# A nanobody meets Holliday junction resolvase

The target is Holliday junction resolvase, an enzyme that cuts four-way DNA junctions. The site in question is a mostly helical surface, aromatic and charged, bordered by a strand and nearby loops.

Target sequence: MKLKIEIEGIPPSVNHAYRKRGNGYGMYMTATAREFKEYVHYLAVKAMRKAKWTRLPNDKSFYKMKVYFYFKNRRHPDPNNLLKILIDALEGVVFENDRNIDIETNSSITGENKTLVVFEK

Starting nanobody sequence: EVQLVESGGGLVQAGGSLRLSCAASGFDFVPYGMGWYRQAPGKQRVVVASIEMYGKTDYPDSVKGRFTISRDNAKNTVYLQMNSLKPEDTAVYYCAKMTPFGGDWSKHWGQGTQVTVSS

Predicted complex (target, then binder):
């Protein structure tokens, strides 16, 4: 049984914020950890309803979480710095405690920043 | 496909008001921040209002107190109320889906609506 959460963009790292981009003239709202958590919470709940997924319990089991980071270019943040905010955003929503989550990450440069999260139970 | 359609532009006298609307379709509107940008001839596109998922707003000083952004999630619509309009507010106004986490924002602009403020 799988839960897929498609996220436009990548998580903010603890040390980075969005900045104005030259080619796309204009300013973009600076993302915060709170804003990311709210965004992911909405997406996760919607995906859970579609999949009829119940929150993973705090028990003795390990549940697979696969994270795919898709980056716009080679100037991407360190993928390890992205996981903490992503895990924090999903805790209390998809799973009760990250102690029960076995995480596998994959990263690639695709020309567009996106994040895919897949849970298996 | 993401589609954003602006309307409500036109010609107005200085000191007047206009309300712009942006109809959004082709995506789940609710979780995204939305914004209004403007581009005057020969100038760069700049933000004039933004609104987060839960209603927090932000404005540059040039329009603060005169412009108000709002959203209606039931109608997938964003509004810009523009009061006390000045000739320098003359521009094409664009609605944008905000891509706050480095997503491909270049796909998230409307076609724009012309606002002309005569002196």

Numbering runs sequentially along each chain and follows no antibody scheme. All structures and binding effects here are computed, not measured. Each step makes one substitution in the incumbent, the best nanobody so far.

## Contacts across the three CDRs

Asp28, in CDR1, lies against the target's Tyr42, hydrogen-bonds to it, and forms a salt bridge with target Lys46. Should Asp28Ser be avoided? Yes, predicted binding drops steeply, and the variant has no reliable pose. Serine is shorter and uncharged, so it probably cannot keep this double grip on the helix.

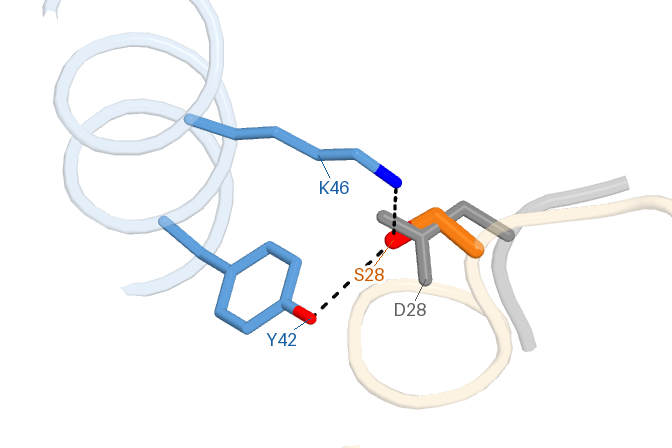
Asp28Ser beside target Tyr42 and Lys46, with the old side chain gray, the new one orange and the target's residues blue. These views use one predicted model apiece and draw its polar contacts as dashes; the text counts only contacts that most of the models share.

Pro100, in CDR3, has no steady contact with the target. If we swap in Pro100Met, does the binder hold on any differently? Yes, it is predicted to lose hold, and its placement becomes uncertain. No lost contact explains this, though proline's rigid ring may help shape the loop.

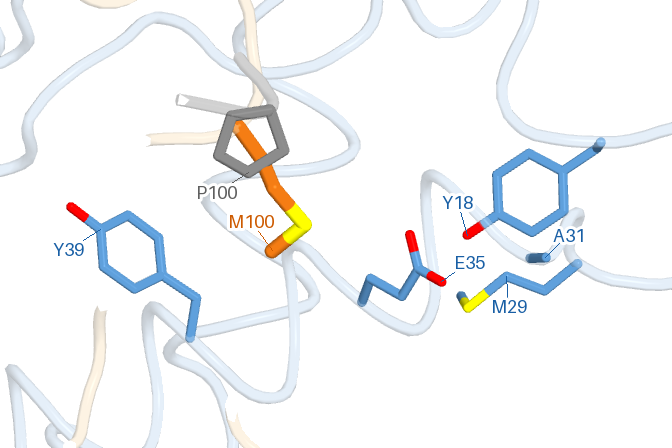
Pro100Met with target Tyr18, Met29, Ala31, Glu35 and Tyr39.

Ile51, in CDR2, also lacks a steady partner. Is Ile51Tyr worth pursuing? No, it is expected to bind worse, and no convincing pose emerges. This position usually faces into the nanobody's fold, where a bulky ring could disturb the loop's support.

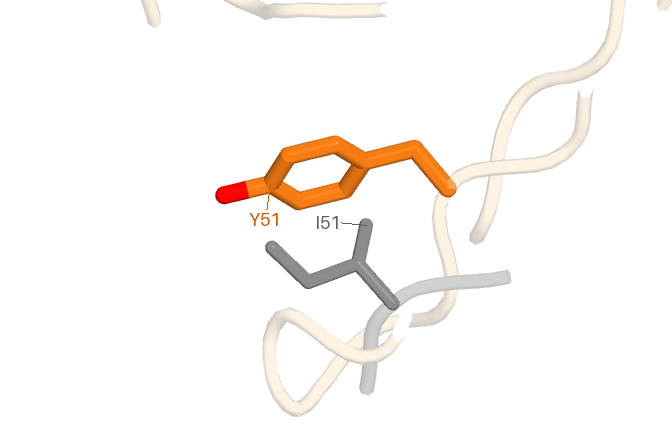
Ile51Tyr, with no target residue close enough to draw.

Phe101, in CDR3, nestles against target Gly9, Ala31, Phe36 and Tyr39, while its backbone hydrogen-bonds to that of target Ile10. Is binding gained or reduced with Phe101Leu? Reduced, the prediction says, with no dependable pose to inspect. Leucine may cover this surface less well than a flat ring, and it offers no polar group in exchange.

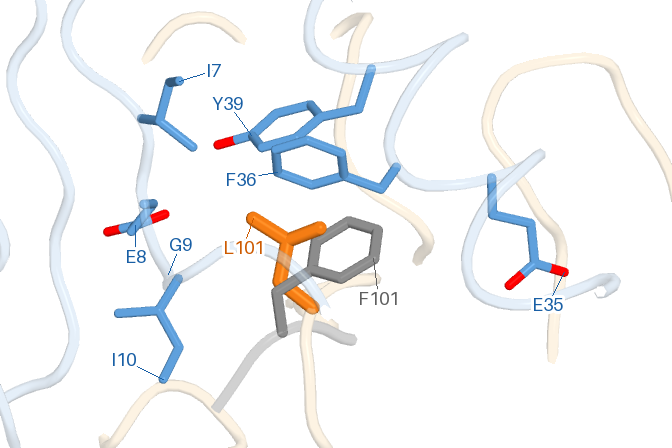
Phe101Leu among target Gly9, Ile10, Glu35, Phe36 and Tyr39.

Lys97, at the base of CDR3, forms a salt bridge with Glu8 on the target's strand. Should Lys97Tyr be avoided? Yes, computed binding drops, and the nanobody finds no settled position. Losing the charge pair is the likely cause, and the starting design remains the incumbent.

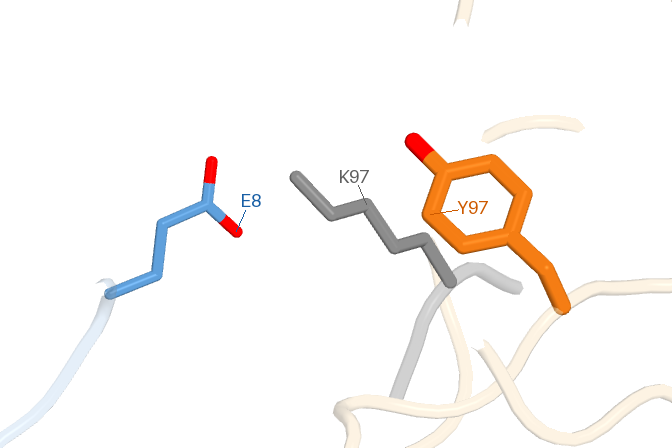
Lys97Tyr beside target Glu8.

## Along CDR3

Trp105 rests against target Gly24. If we swap in Trp105Tyr, does the binder hold on any differently? Yes, it is predicted to hold on better, and this variant becomes the incumbent. The tyrosine has no steady contact here, but the pose shifts and the binder's Met53 now touches target Glu38. The smaller ring may let the whole nanobody sit more comfortably.

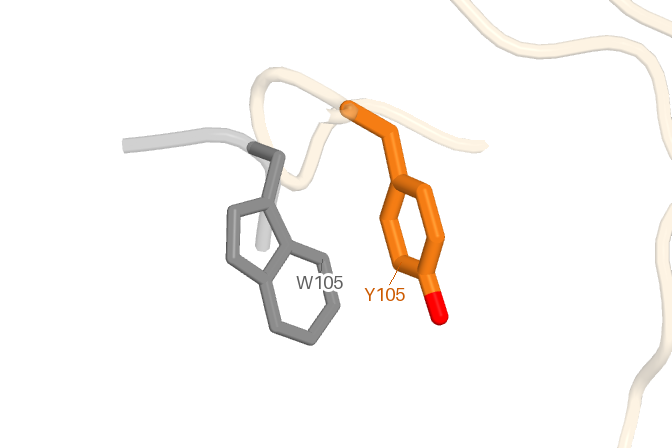
Trp105Tyr, with the old binder laid onto the new pose and no target residue near enough to draw.

In this pose, the binder's Pro100 touches target Glu8 and Tyr39. Is Pro100Ile worth pursuing? No, modelled binding is far worse. The pose moves again: Ile100 and the binder's Glu52 meet target Met29, and its Val47 and Ser50 meet target Met27. Meanwhile its Met53 leaves target Glu38, and its Phe101 leaves target Gly9. The new contacts apparently cannot pay for the displacement.

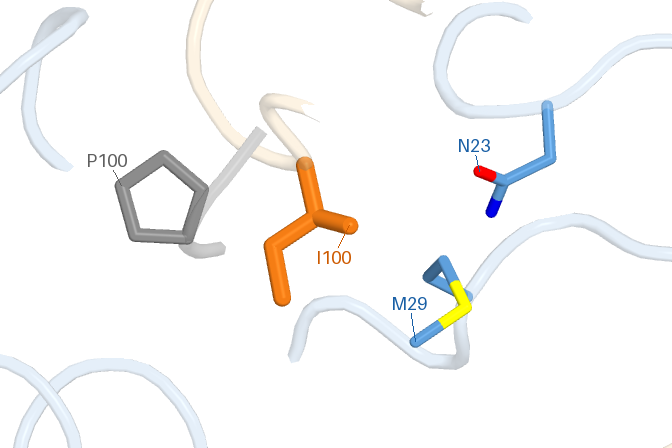
Pro100Ile near target Asn23 and Met29, with the old binder laid onto the new pose.

The incumbent's Phe101 lies against target Gly9, Ile10, Glu35, Phe36 and Tyr39. Is binding gained or reduced with Phe101Leu in this setting? Predicted binding is greatly reduced, again without a trustworthy pose. The shift evidently does nothing to make this spot suit a branched aliphatic side chain.

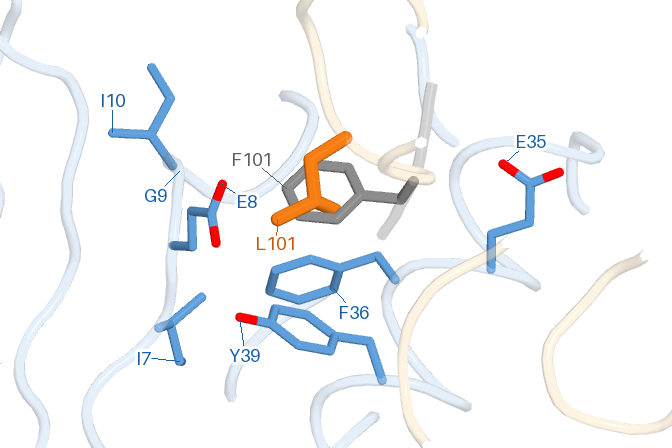
Phe101Leu laid onto the incumbent's pose, among target Gly9, Ile10, Glu35, Phe36 and Tyr39.

## The charged stretch of the helix

Lys56, in CDR2, sits near a like charge, target Arg34. Should Lys56Arg be avoided? No, it boosts predicted binding and is carried forward. The like charges remain close, but Arg56 now lies against target Arg34 and forms a salt bridge with target Glu38. Arginine's flat group spreads its charge and can stack on another arginine, which may explain its advantage.

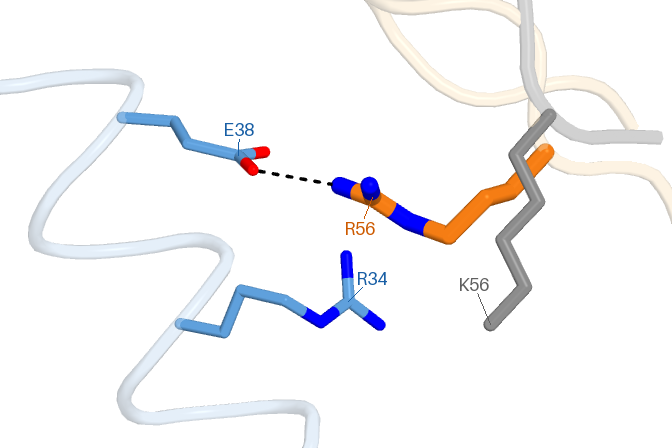
Lys56Arg with target Arg34 and Glu38.

Gly33, in CDR1, has no side chain and no steady contact. With Gly33Lys swapped in, does the binder hold on any differently? Yes, its computed hold improves, and the substitution is kept. Lys33 forms a salt bridge with target Glu35. That acid has the binder's own Glu52 close by, so a positive partner is probably especially welcome.

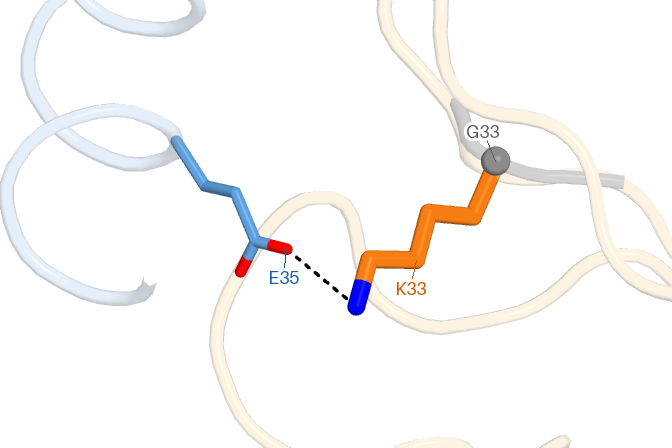
Gly33Lys beside target Glu35.

## Between the target's helix and loops

The binder's Phe101 now touches target Gly9, Glu35, Phe36 and Tyr39. Is Phe101Tyr worth pursuing? Not for binding, which is predicted to be about the same, so the incumbent stays. Tyrosine keeps the helix contacts and hydrogen-bonds to the backbone of target Glu8 and Ile10. Those bonds may only repay the cost of taking its hydroxyl out of water.

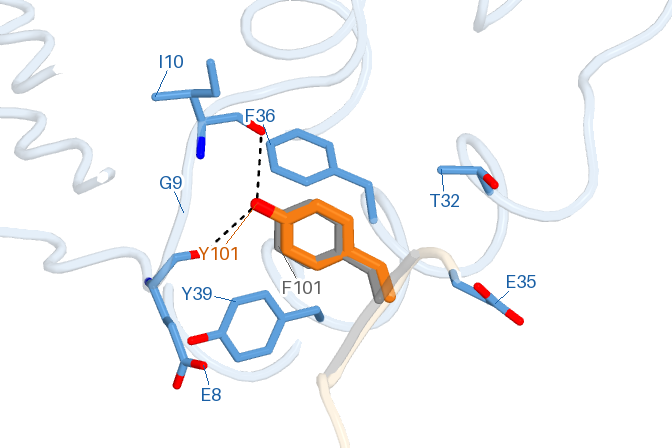
Phe101Tyr with target Glu8, Ile10, Glu35, Phe36 and Tyr39.

Next door, the binder's Pro100 leans on target Tyr39. Is binding gained or reduced with Pro100Arg? Neither; the prediction hardly moves, and proline stays. Arginine lies against target Glu35 and forms a salt bridge with it. That may offset the loss of proline, a compensation that methionine and isoleucine cannot offer.

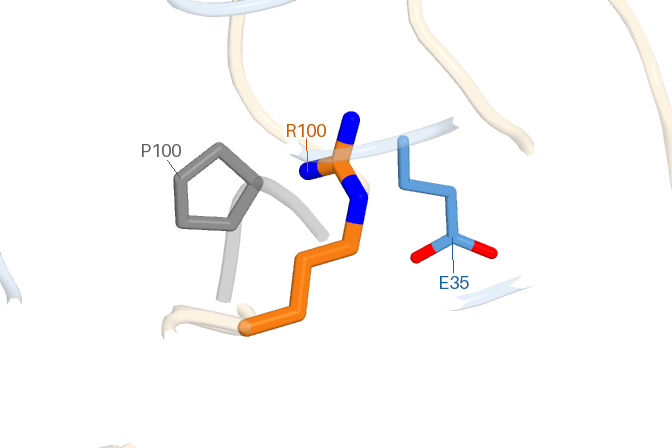
Pro100Arg beside target Glu35, with the old binder laid onto the new pose.

The binder's Phe101 still spans target Gly9 and the helix. Should Phe101Trp be avoided? Not necessarily; it is predicted to be neutral, though it is not adopted. Tryptophan adds contacts with target Ile10, Pro11, Pro12 and Thr32, and hydrogen-bonds to the backbone of target Glu8. The binder's Pro100 also reaches that glutamate, while its Glu52 stops resting on target Glu35. Covering more surface here seems to bring no net benefit.

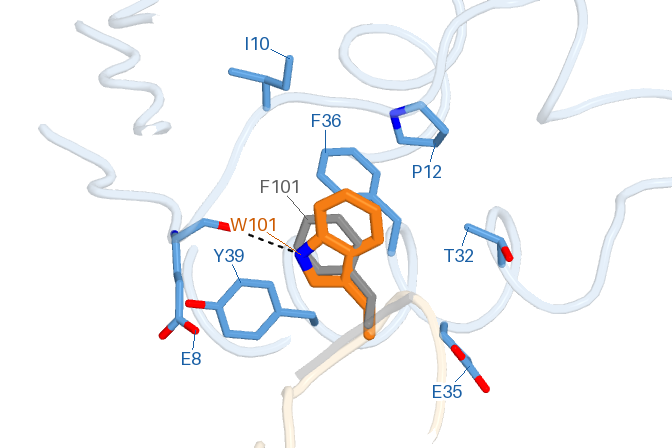
Phe101Trp with target Glu8, Ile10, Pro12, Thr32, Phe36 and Tyr39.

Now take the same ring, against target Gly9, Glu35, Phe36 and Tyr39, and trade it for a small acid. With Phe101Asp, does the binder hold on any differently? Yes, it is expected to hold on better, and the variant becomes the incumbent. Asp101 gives up the helix, touches target Gly9 and Asn113, and hydrogen-bonds to that asparagine and to the backbone of target Ile10. A short polar side chain seems to suit these loops, making bonds that leucine's cannot.

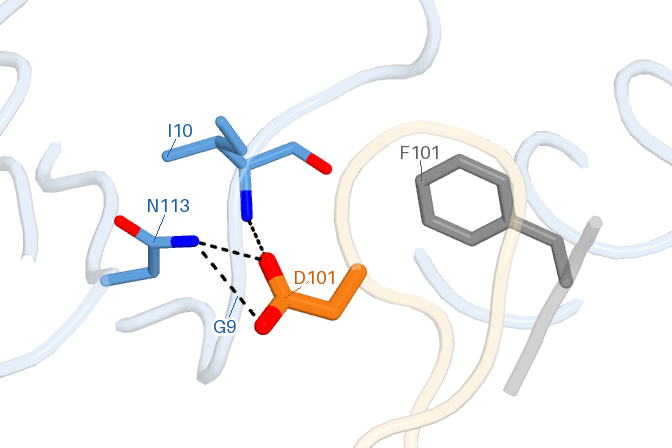
Phe101Asp with target Gly9, Ile10 and Asn113, the old binder laid onto the new pose.

## Polar contacts of CDR2 and CDR3

The binder's Arg56 still lies against target Arg34, but no longer has its salt bridge to target Glu38. Is the reversal, Arg56Lys, worth pursuing? No, predicted binding is far worse, and the pose becomes uncertain. This suggests that arginine's value lies less in that bridge than in how it sits against the target's arginine.

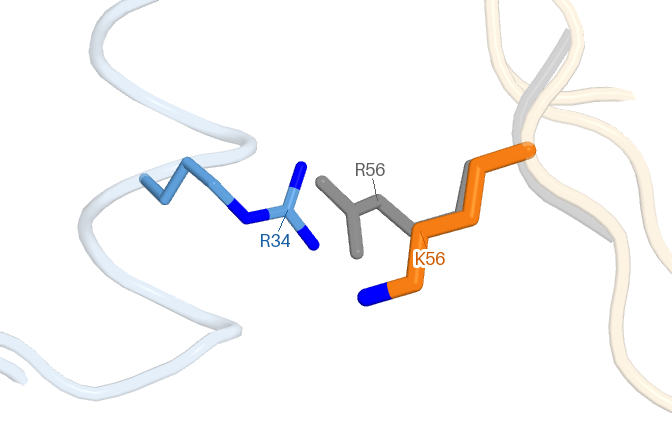
Arg56Lys laid onto the incumbent's pose, beside target Arg34.

The binder's Asp101 touches target Gly9 and hydrogen-bonds to target Ile10 and Asn113. Is binding gained or reduced with Asp101Asn? Neither; computed binding is about the same, and aspartate stays. Asparagine makes the same contacts, so size and hydrogen bonding probably matter more here than charge.

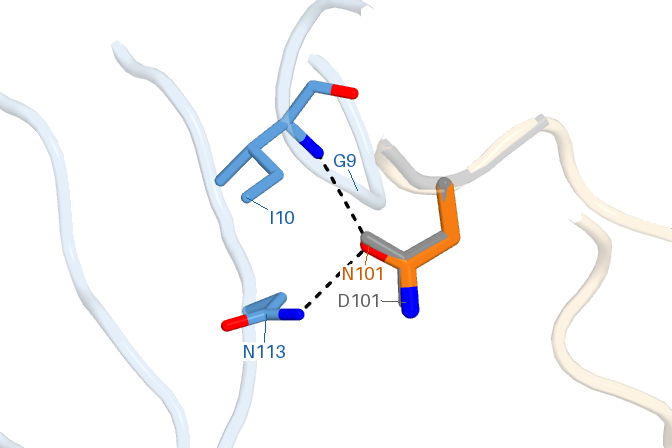
Asp101Asn with target Gly9, Ile10 and Asn113.

## The whole interface

The best design carries Gly33Lys, Lys56Arg, Phe101Asp and Trp105Tyr, and is predicted to bind far better than the start.

Its sequence: EVQLVESGGGLVQAGGSLRLSCAASGFDFVPYKMGWYRQAPGKQRVVVASIEMYGRTDYPDSVKGRFTISRDNAKNTVYLQMNSLKPEDTAVYYCAKMTPDGGDYSKHWGQGTQVTVSS

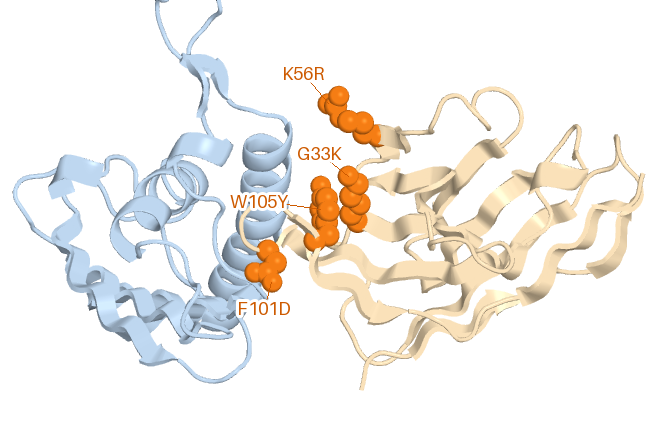
The final complex, with the target pale blue, the binder pale orange and the side chains that differ from the start as orange spheres.

What, then, does this target want? The predictions favor opposite charges for its charged side chains: the binder's Asp28 for target Lys46, its Lys33 for target Glu35, and its Lys97 for target Glu8. Beside target Arg34, which pairs with the binder's Glu52, they favor arginine at position 56. The binder's Val30, Pro31 and Met53 supply nonpolar contact around target Tyr42, although no step tests them.

In CDR3, the predictions favor a short hydrogen-bonding residue at 101, aspartate or asparagine, with aromatic rings next best. Position 100 suits proline and tolerates arginine. At 105 they prefer tyrosine, which hydrogen-bonds to target Glu35 in the final complex, over tryptophan.

They argue against removing the binder's charges at 28 and 97, and against tyrosine at 51, lysine at 56, methionine or isoleucine at 100, and leucine at 101. On this surface, well-placed polar partners are predicted to do more than added hydrophobic bulk.